The starting design is a 124-residue nanobody (VHH) directed at a DNA-binding MarR family transcriptional regulator. All structures here are models, and every binding outcome is predicted from them rather than measured.

Target sequence: MKAASRQVQFDELIHAPIRLRICASLAPLQWAEFAQLRDALEVADSVLSKHLKQLSEAGYVEVERFSKGGRSHVRVALTRNGRKAYIGHVAALRAMTDETT

Starting design: QVQLQESGGGLVQPGSSLRLSCAASGFTFLDYDMHWVRQAPGKGPEWVSSISGRSRYINYATSVKGRFSISRDNPSKTLYLQMNSLRPEDSAVYYCAALDAFKYELAPGQYDYRGQGTQVTVSS

Folding the sequences together gives this model.
């Protein structure tokens, strides 16, 4: 009846500085526009695109193209699996830092 | 070398159905929004439908909505268009097109790759 799910797992893909910041920025949101995420991270379009492709190929993010003001825009969301992986990674990091204190 | 190869076109009567396929290679299929675009003789290209990498977001032109169904199979890198209740005005060369889903600033109607097309003719 009651099941305890332990998802403490260091994730090599998420741990890269830019990808960790991407996940952290998306975690409290349903989605974010590409431009908003790019500006918050202070990276070039191509840099953000590269890291989003890596997260997408792992099944951690989705993107949607939509029209706004007659222009093509992109918005980004964590998938259910991406959210689980991010939470597990953060837990792994906390466990590591607790060991040093 | 990127390849997009359409197939499944033909000559059919009004009210018939056809299923188009597009086999893709040479790029990471999952990273691309896939599109169907058609072009009748002497006319500009007309966008028909699009599907996102994991099929979460699907869109249709109003002229085909309810009659056409787009799908993709990522393991086989294949895009499909099921065309039902075909009309003479659906006659065109149908092109498979790919657009990098992560390119933010794009000119309208531009695609990274386009196939050679497959002819669909709806005539009595």
């Amino acid at each position: 009846m009651k099941a305890a799910s332990r998802q403490v797992q260091f994730d090599e893909l998420i741990h890269a500085p830019i990808r960790l910041r991407i996940c952290a920025s998306l975690a409290p949101l349903q989605w974010a526009e590409f431009a908003q995420l790019r500006d918050a991270l202070e990276v070039a379009d191509s840099v953000l695109s590269k890291h989003l492709k890596q997260l997408s190929e792992a099944g951690y993010v989705e993107v949607e193209r939509f029209s706004k003001g007659g222009r093509s825009h992109v918005r980004v969301a964590l998938t259910r699996n991406g959210r689980k992986a991010y939470i597990g990674h953060v837990a792994a990091l906390r466990a590591m830092t607790d060991e040093t204190t | 070398q990127v390849q997009l190869q359409e197939s499944g076109g033909g000559l059919v009567q009004p009210g018939s159905s056809l299923r188009l396929s597009c086999a893709a290679s040479g790029f990471t299929f999952l990273d691309y929004d896939m599109h169907w675009v058609r072009q009748a003789p002497g006319k500009g290209p007309e966008w028909v439908s699009s599907i996102s990498g994991r099929s979460r977001y699907i869109n249709y032109a109003t002229s085909v909505k309810g009659r056409f169904s787009i799908s993709r199979d990522n393991p086989s890198k294949t895009l499909y268009l099921q065309m039902n209740s075909l009309r003479p005005e659906d006659s065109a060369v149908y092109y498979c097109a790919a657009l990098d889903a992560f390119k933010y600033e794009l000119a309208p109607g531009q695609y990274d790759y386009r196939g050679q097309g497959t002819q669909v003719t709806v005539s009595s």

Numbering runs sequentially along each chain, not by an antibody scheme. The binder's CDR3 lies along target R65, packing against it through L99 and hydrogen bonding to it through the backbone of D100, A101 and K103. Binder F102 sits among target S49, L52, K53, S56 and V63, while binder D100 pairs with target K53 and binder Y104 rests on target F34.

In CDR1, D31 lies against target K53 and E57, and D33 forms a salt bridge with target R65. In CDR2, R54 hydrogen bonds to the backbone of target S56, R56 pairs with target E62, and Y57 leans on target E64.

## Step 1: position 31

The mutation D to N at position 31 scores above the starting design. The aspartate sits close to the like charge of target E57. Asparagine, similar in shape but neutral, hydrogen bonds to that glutamate and still touches target K53, which may explain the gain in this background. This variant becomes the current lead.

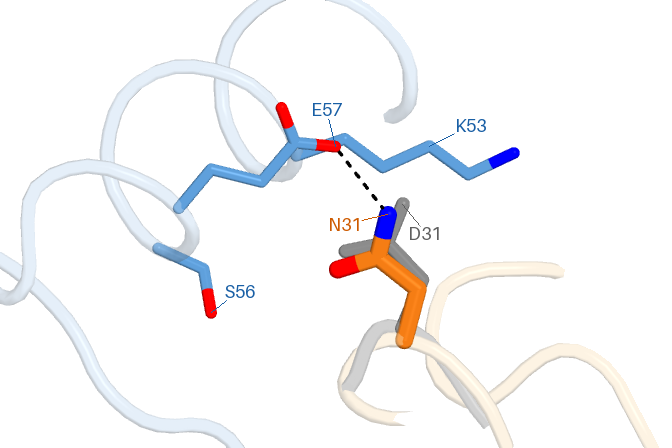
D to N at position 31, with the old side chain gray, the new one orange, and target K53, S56 and E57 blue. Only one of the repeated predictions is pictured each time, with dashes for its possible hydrogen bonds; a bond that most other predictions lack is treated as absent in the text.

## Step 2: position 101

With A to Y at position 101, predicted affinity falls sharply. The alanine's backbone hydrogen bonds to target R65, whereas the tyrosine variant cannot be placed reliably on the target. A ring may crowd this closely fitted stretch of CDR3. A101 stays.

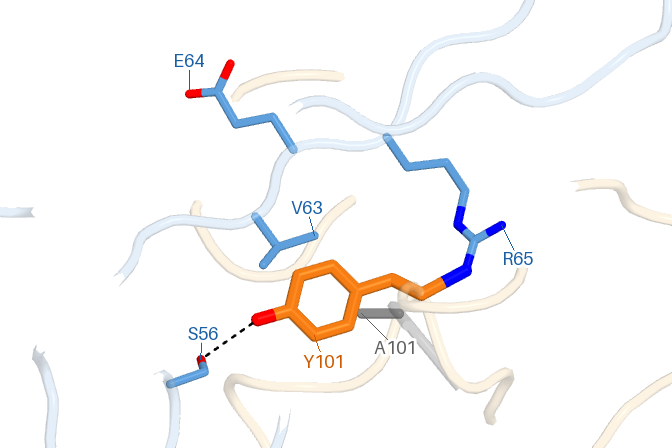
A to Y at position 101, near target S56, V63, E64 and R65.

## Step 3: position 101

A to W at position 101 is computed to be strongly unfavorable. No dependable complex emerges, so the fate of the backbone bond to target R65 is unknown. Both aromatic substitutions suggest limited room, and the current lead keeps alanine.

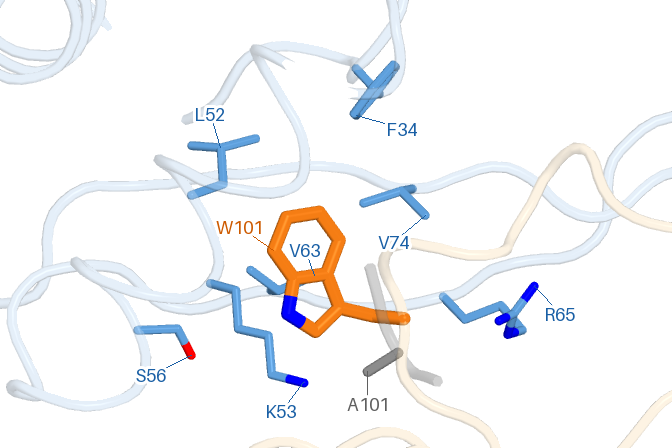
A to W at position 101, with target residues including F34, L52, V63 and R65.

## Step 4: position 102

Computed binding goes far down with F to I at position 102. Phenylalanine fits between target V63 and the helix bearing S49, L52, K53 and S56, its backbone bonding to S49. The variant's placement is uncertain, and it is dropped. Isoleucine is also hydrophobic, so the ring's size or flatness probably matters.

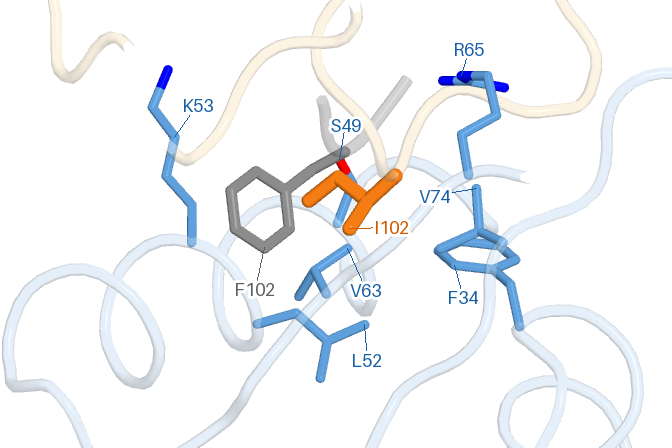
F to I at position 102, among target residues including S49, L52, K53 and V63.

## Step 5: position 102

F to T at position 102 scores far below the current lead, which stands. The model finds no convincing arrangement. Small, polar threonine presumably cannot cover target L52 and V63 as the ring does.

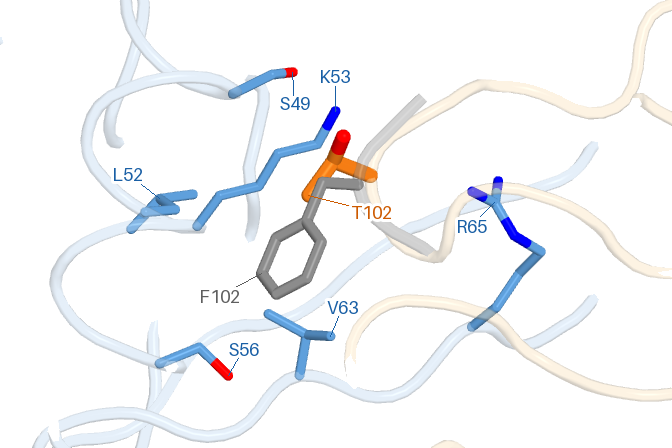
F to T at position 102, overlaid on the earlier design's pose near target S49, L52 and V63.

## Step 6: position 33

For D to S at position 33, the predicted effect is negative. In the current lead, D33 only grazes target R65. Serine packs against that arginine, and binder S52 gains contact with target E64. However, binder N31 loses its hydrogen bond to target E57, D100 its salt bridge to target K53, and F102 its packing on target S49. The cost may lie in this wider shift, and D33 is retained.

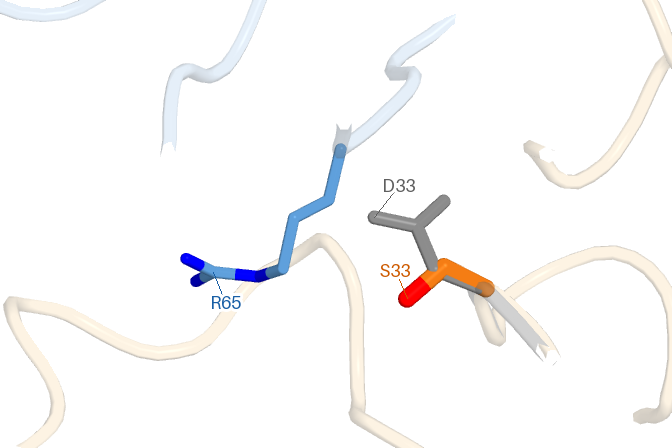
D to S at position 33 beside target R65, with the old binder laid onto the new pose.

## Step 7: position 102

Predicted affinity falls steeply with F to R at position 102, and the mutation is discarded. There is no trustworthy pose to inspect. Arginine has bulk, but its charge probably suits target L52 and the positive K53 poorly.

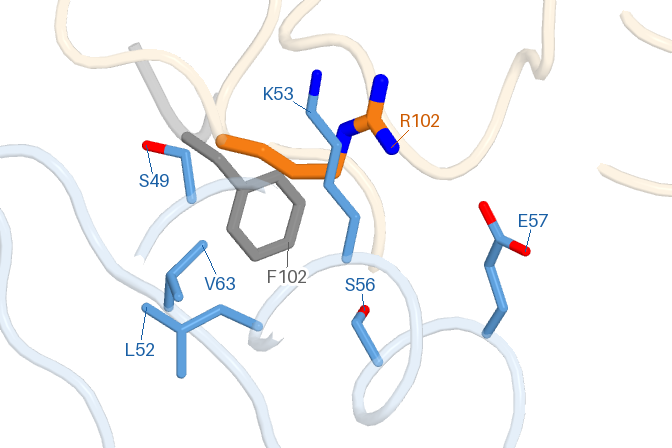
F to R at position 102, placed on the earlier design's pose near target L52, K53 and E57.

## Step 8: position 102

F to D at position 102 has a large negative predicted effect. Aspartate could in principle pair with target K53, yet the variant finds no clear binding position. Loss of the ring's broad nonpolar surface is the likely cause. The current lead is unchanged.

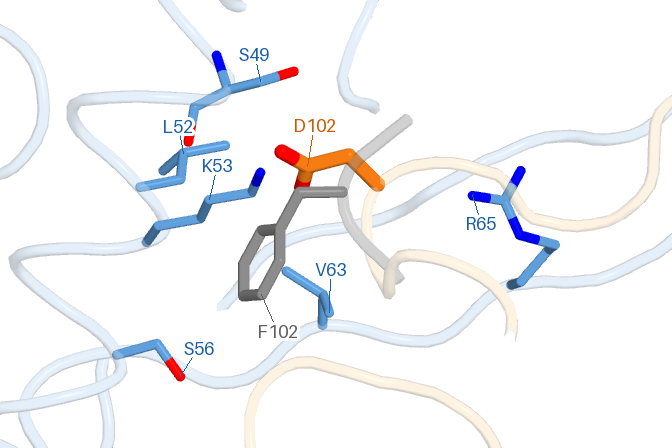
F to D at position 102, superposed on the earlier design's pose beside target L52, K53 and V63.

## Step 9: position 57

Y to V at position 57 scores below the current lead. Both side chains lie against target E64, so the contacts do not explain the difference. Tyrosine stays.

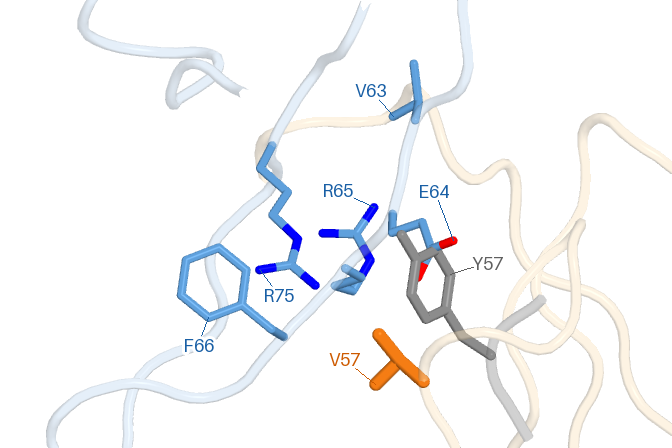
Y to V at position 57, with target V63, E64, R65, F66 and R75.

## Step 10: position 102

With F to E at position 102, computed binding goes down heavily. Glutamate reaches farther than aspartate but likewise yields no reliable complex. Hydrophobic, polar and charged replacements all fare badly, which suggests a site shaped for the ring. F102 remains.

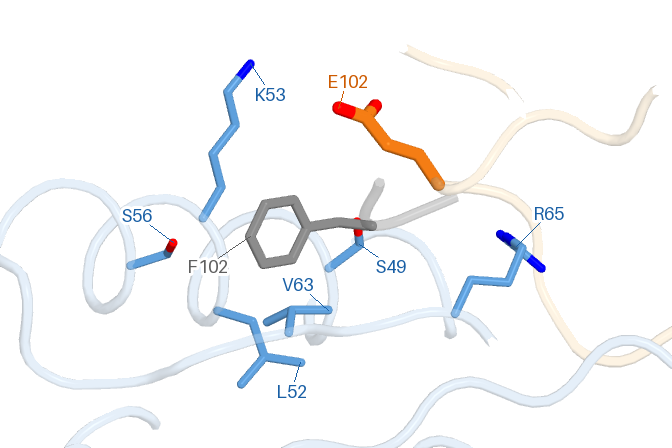
F to E at position 102, near target S49, L52, K53, S56 and V63.

## Step 11: position 104

Y to D at position 104 is computed to be unfavorable. Tyrosine touches target F34, A35 and D45, while aspartate touches target F34 and H73 and hydrogen bonds to the backbone of V74.

CDR3 also gains elsewhere: K103 meets target F34, E105 bonds to the backbone of target S72, and P108 reaches target R71. Meanwhile, binder N31 and R54 lose their hydrogen bonds to target E57 and S56, and binder R56 stops packing against target E62. These losses seem to outweigh the gains, and the mutation is set aside.

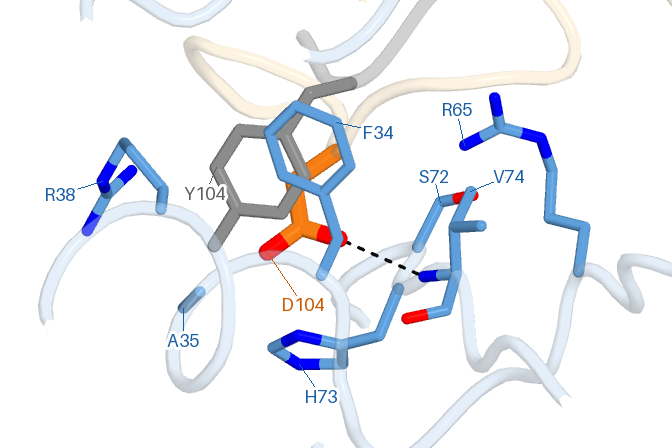
Y to D at position 104, with target residues including F34, A35, H73 and V74.

## Step 12: position 31

The predicted effect of N to P at position 31 is strongly negative. Asparagine touches target K53 and bonds to target E57, while the proline variant has no well-defined placement. Proline cannot donate that hydrogen bond, but its restricted backbone may matter more by distorting CDR1. N31 is kept.

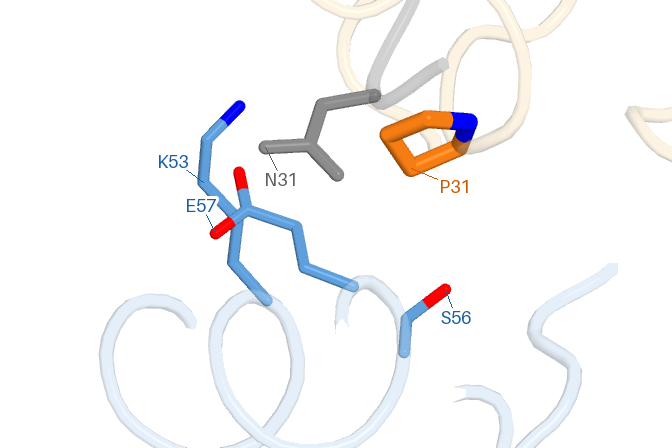
N to P at position 31, beside target K53, S56 and E57.

## Step 13: position 105

E to V at position 105 scores far below the current lead and is dropped. The glutamate has no consistent target contact here, and the variant gives no credible complex, so contacts offer no explanation. A branched, nonpolar residue might alter the shape of CDR3.

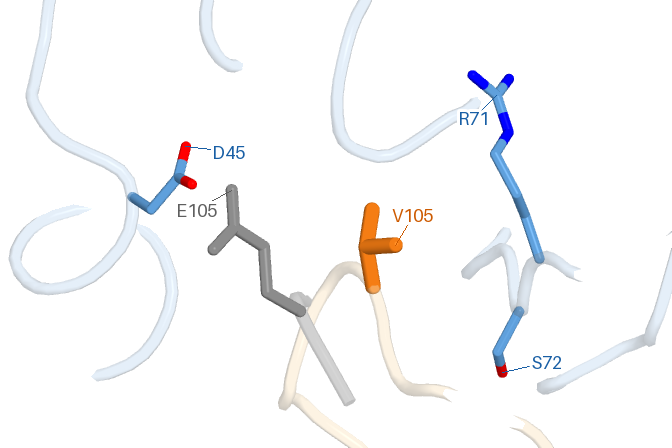
E to V at position 105, near target D45, R71 and S72.

## Step 14: position 104

With Y to H at position 104, predicted affinity rises sharply. Histidine keeps tyrosine's contact with target F34 and exchanges target A35 and D45 for H73. Aspartate also reaches H73, so that contact alone cannot account for the gain. A compact, largely neutral ring may simply fit this patch better. This variant is now the current lead, carrying N31 and H104.

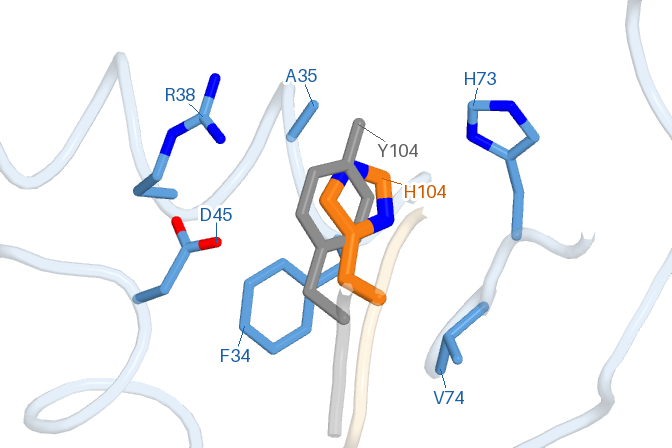
Y to H at position 104, with target residues including F34, A35, D45 and H73.

## Step 15: position 56

Computed binding goes down with R to G at position 56. Arginine lies against target E62 and forms a salt bridge with it, while glycine makes no lasting contact. Binder R54 trades its hydrogen bond to target S56 for packing on target S56 and E57, and binder N31 leaves target K53. The missing charge pair is a plausible cause, and R56 stays.

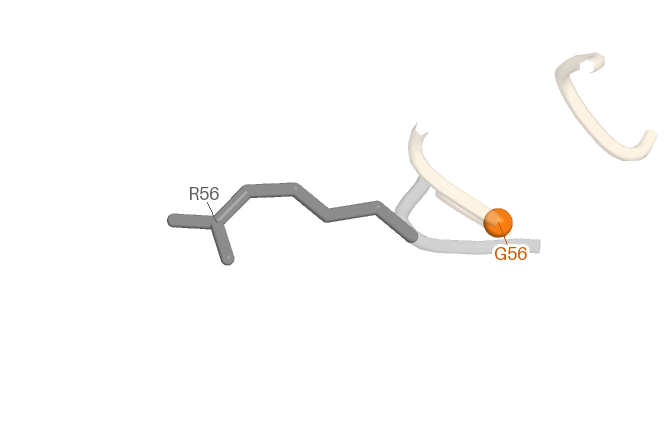
R to G at position 56, with the old binder laid onto the new pose and no target residue close enough to draw.

## Step 16: position 31

N to D at position 31 leaves predicted affinity about level. The hydrogen bond to target E57 gives way to the original close approach of like charges, and packing on target K53 persists. The advantage from step 1 therefore appears to depend on context, fading with H104 present. The current lead retains N31.

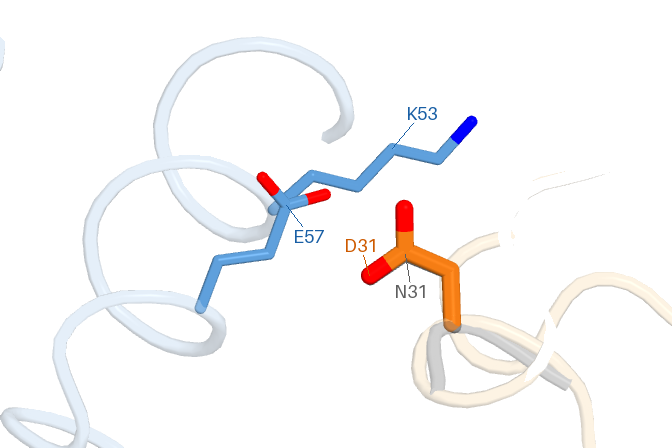
N to D at position 31, beside target K53 and E57.

## Step 17: position 105

E to D at position 105 is computed to be favorable. In the current lead, E105 now lies against target R71 and H73, and its backbone hydrogen bonds to target R71 and the backbone of S72. Aspartate preserves all of this and adds a salt bridge with R71, probably because the shorter chain positions the charge better. D105 joins N31 and H104 in the current lead.

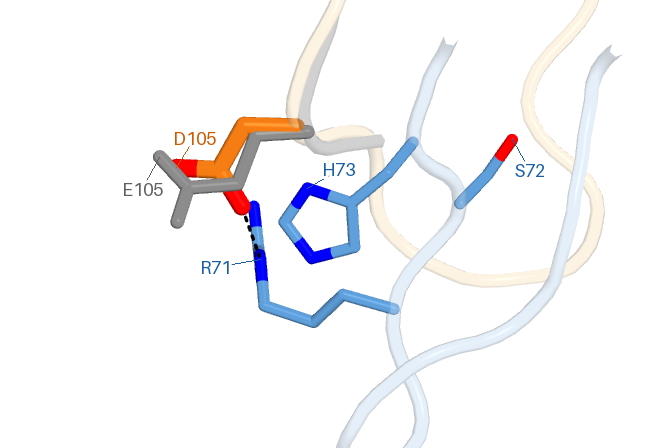
E to D at position 105, with target R71, S72 and H73.

## Step 18: position 56

Repeated in this background, R to G at position 56 scores far below the current lead. The packing and salt bridge with target E62 vanish again, and binder R54 again settles against target S56 and E57. The contacts do not show why the penalty is larger this time. Arginine is retained.

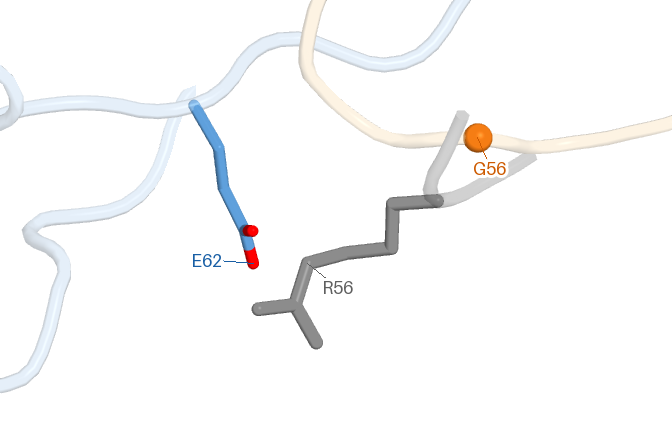
R to G at position 56, next to target E62.

## Step 19: position 33

With D to N at position 33, predicted affinity falls a long way. D33 forms a salt bridge with target R65 in the current lead, whereas asparagine hardly reaches it. The side chains are similar in size, which points to the lost charge. D33 stays.

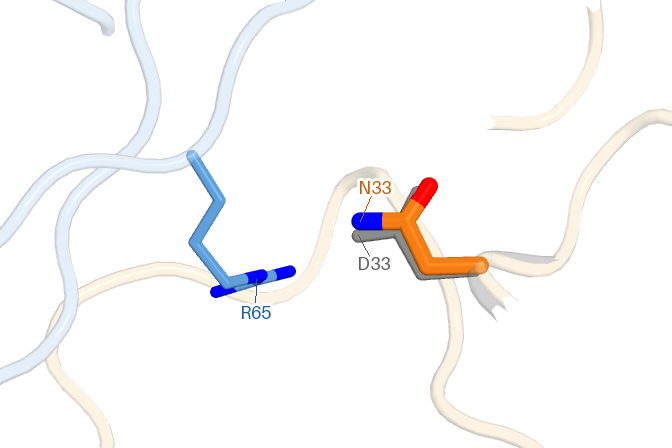
D to N at position 33, next to target R65.

## The final design

The best design overall comes from step 17 and scores far above the start, with a confidently modeled interface. It carries D to N at position 31, Y to H at position 104 and E to D at position 105.

Final sequence: QVQLQESGGGLVQPGSSLRLSCAASGFTFLNYDMHWVRQAPGKGPEWVSSISGRSRYINYATSVKGRFSISRDNPSKTLYLQMNSLRPEDSAVYYCAALDAFKHDLAPGQYDYRGQGTQVTVSS

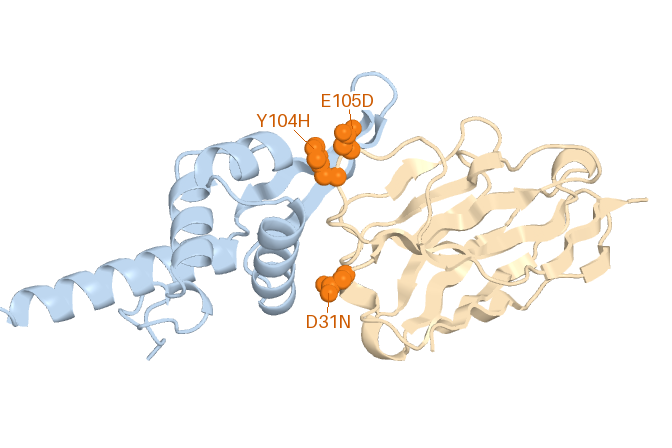
The whole final complex, with the target pale blue, the binder pale orange, and side chains that differ from the start as orange spheres.

The predictions favor a binder built around CDR3, whose backbone bonds to target R65 through positions 100, 101 and 103 and to target S72 through 105 and 106. They favor a small alanine at 101, phenylalanine at 102 against target L52 and V63, histidine at 104 against target F34 and H73, and aspartate at 105 facing target R71.

Around this core they favor complementary charges, with binder D33 opposite target R65 and binder R56 opposite target E62. Binder D100 also pairs with target K53, though no step tests it. Tyrosine is preferred to valine at binder position 57, and asparagine at 31 helps or is neutral depending on the background.

The predictions disfavor large rings at 101, every tested replacement of F102, proline at 31, aspartate at 104, valine at 105, and removal of the charge at 33 or 56.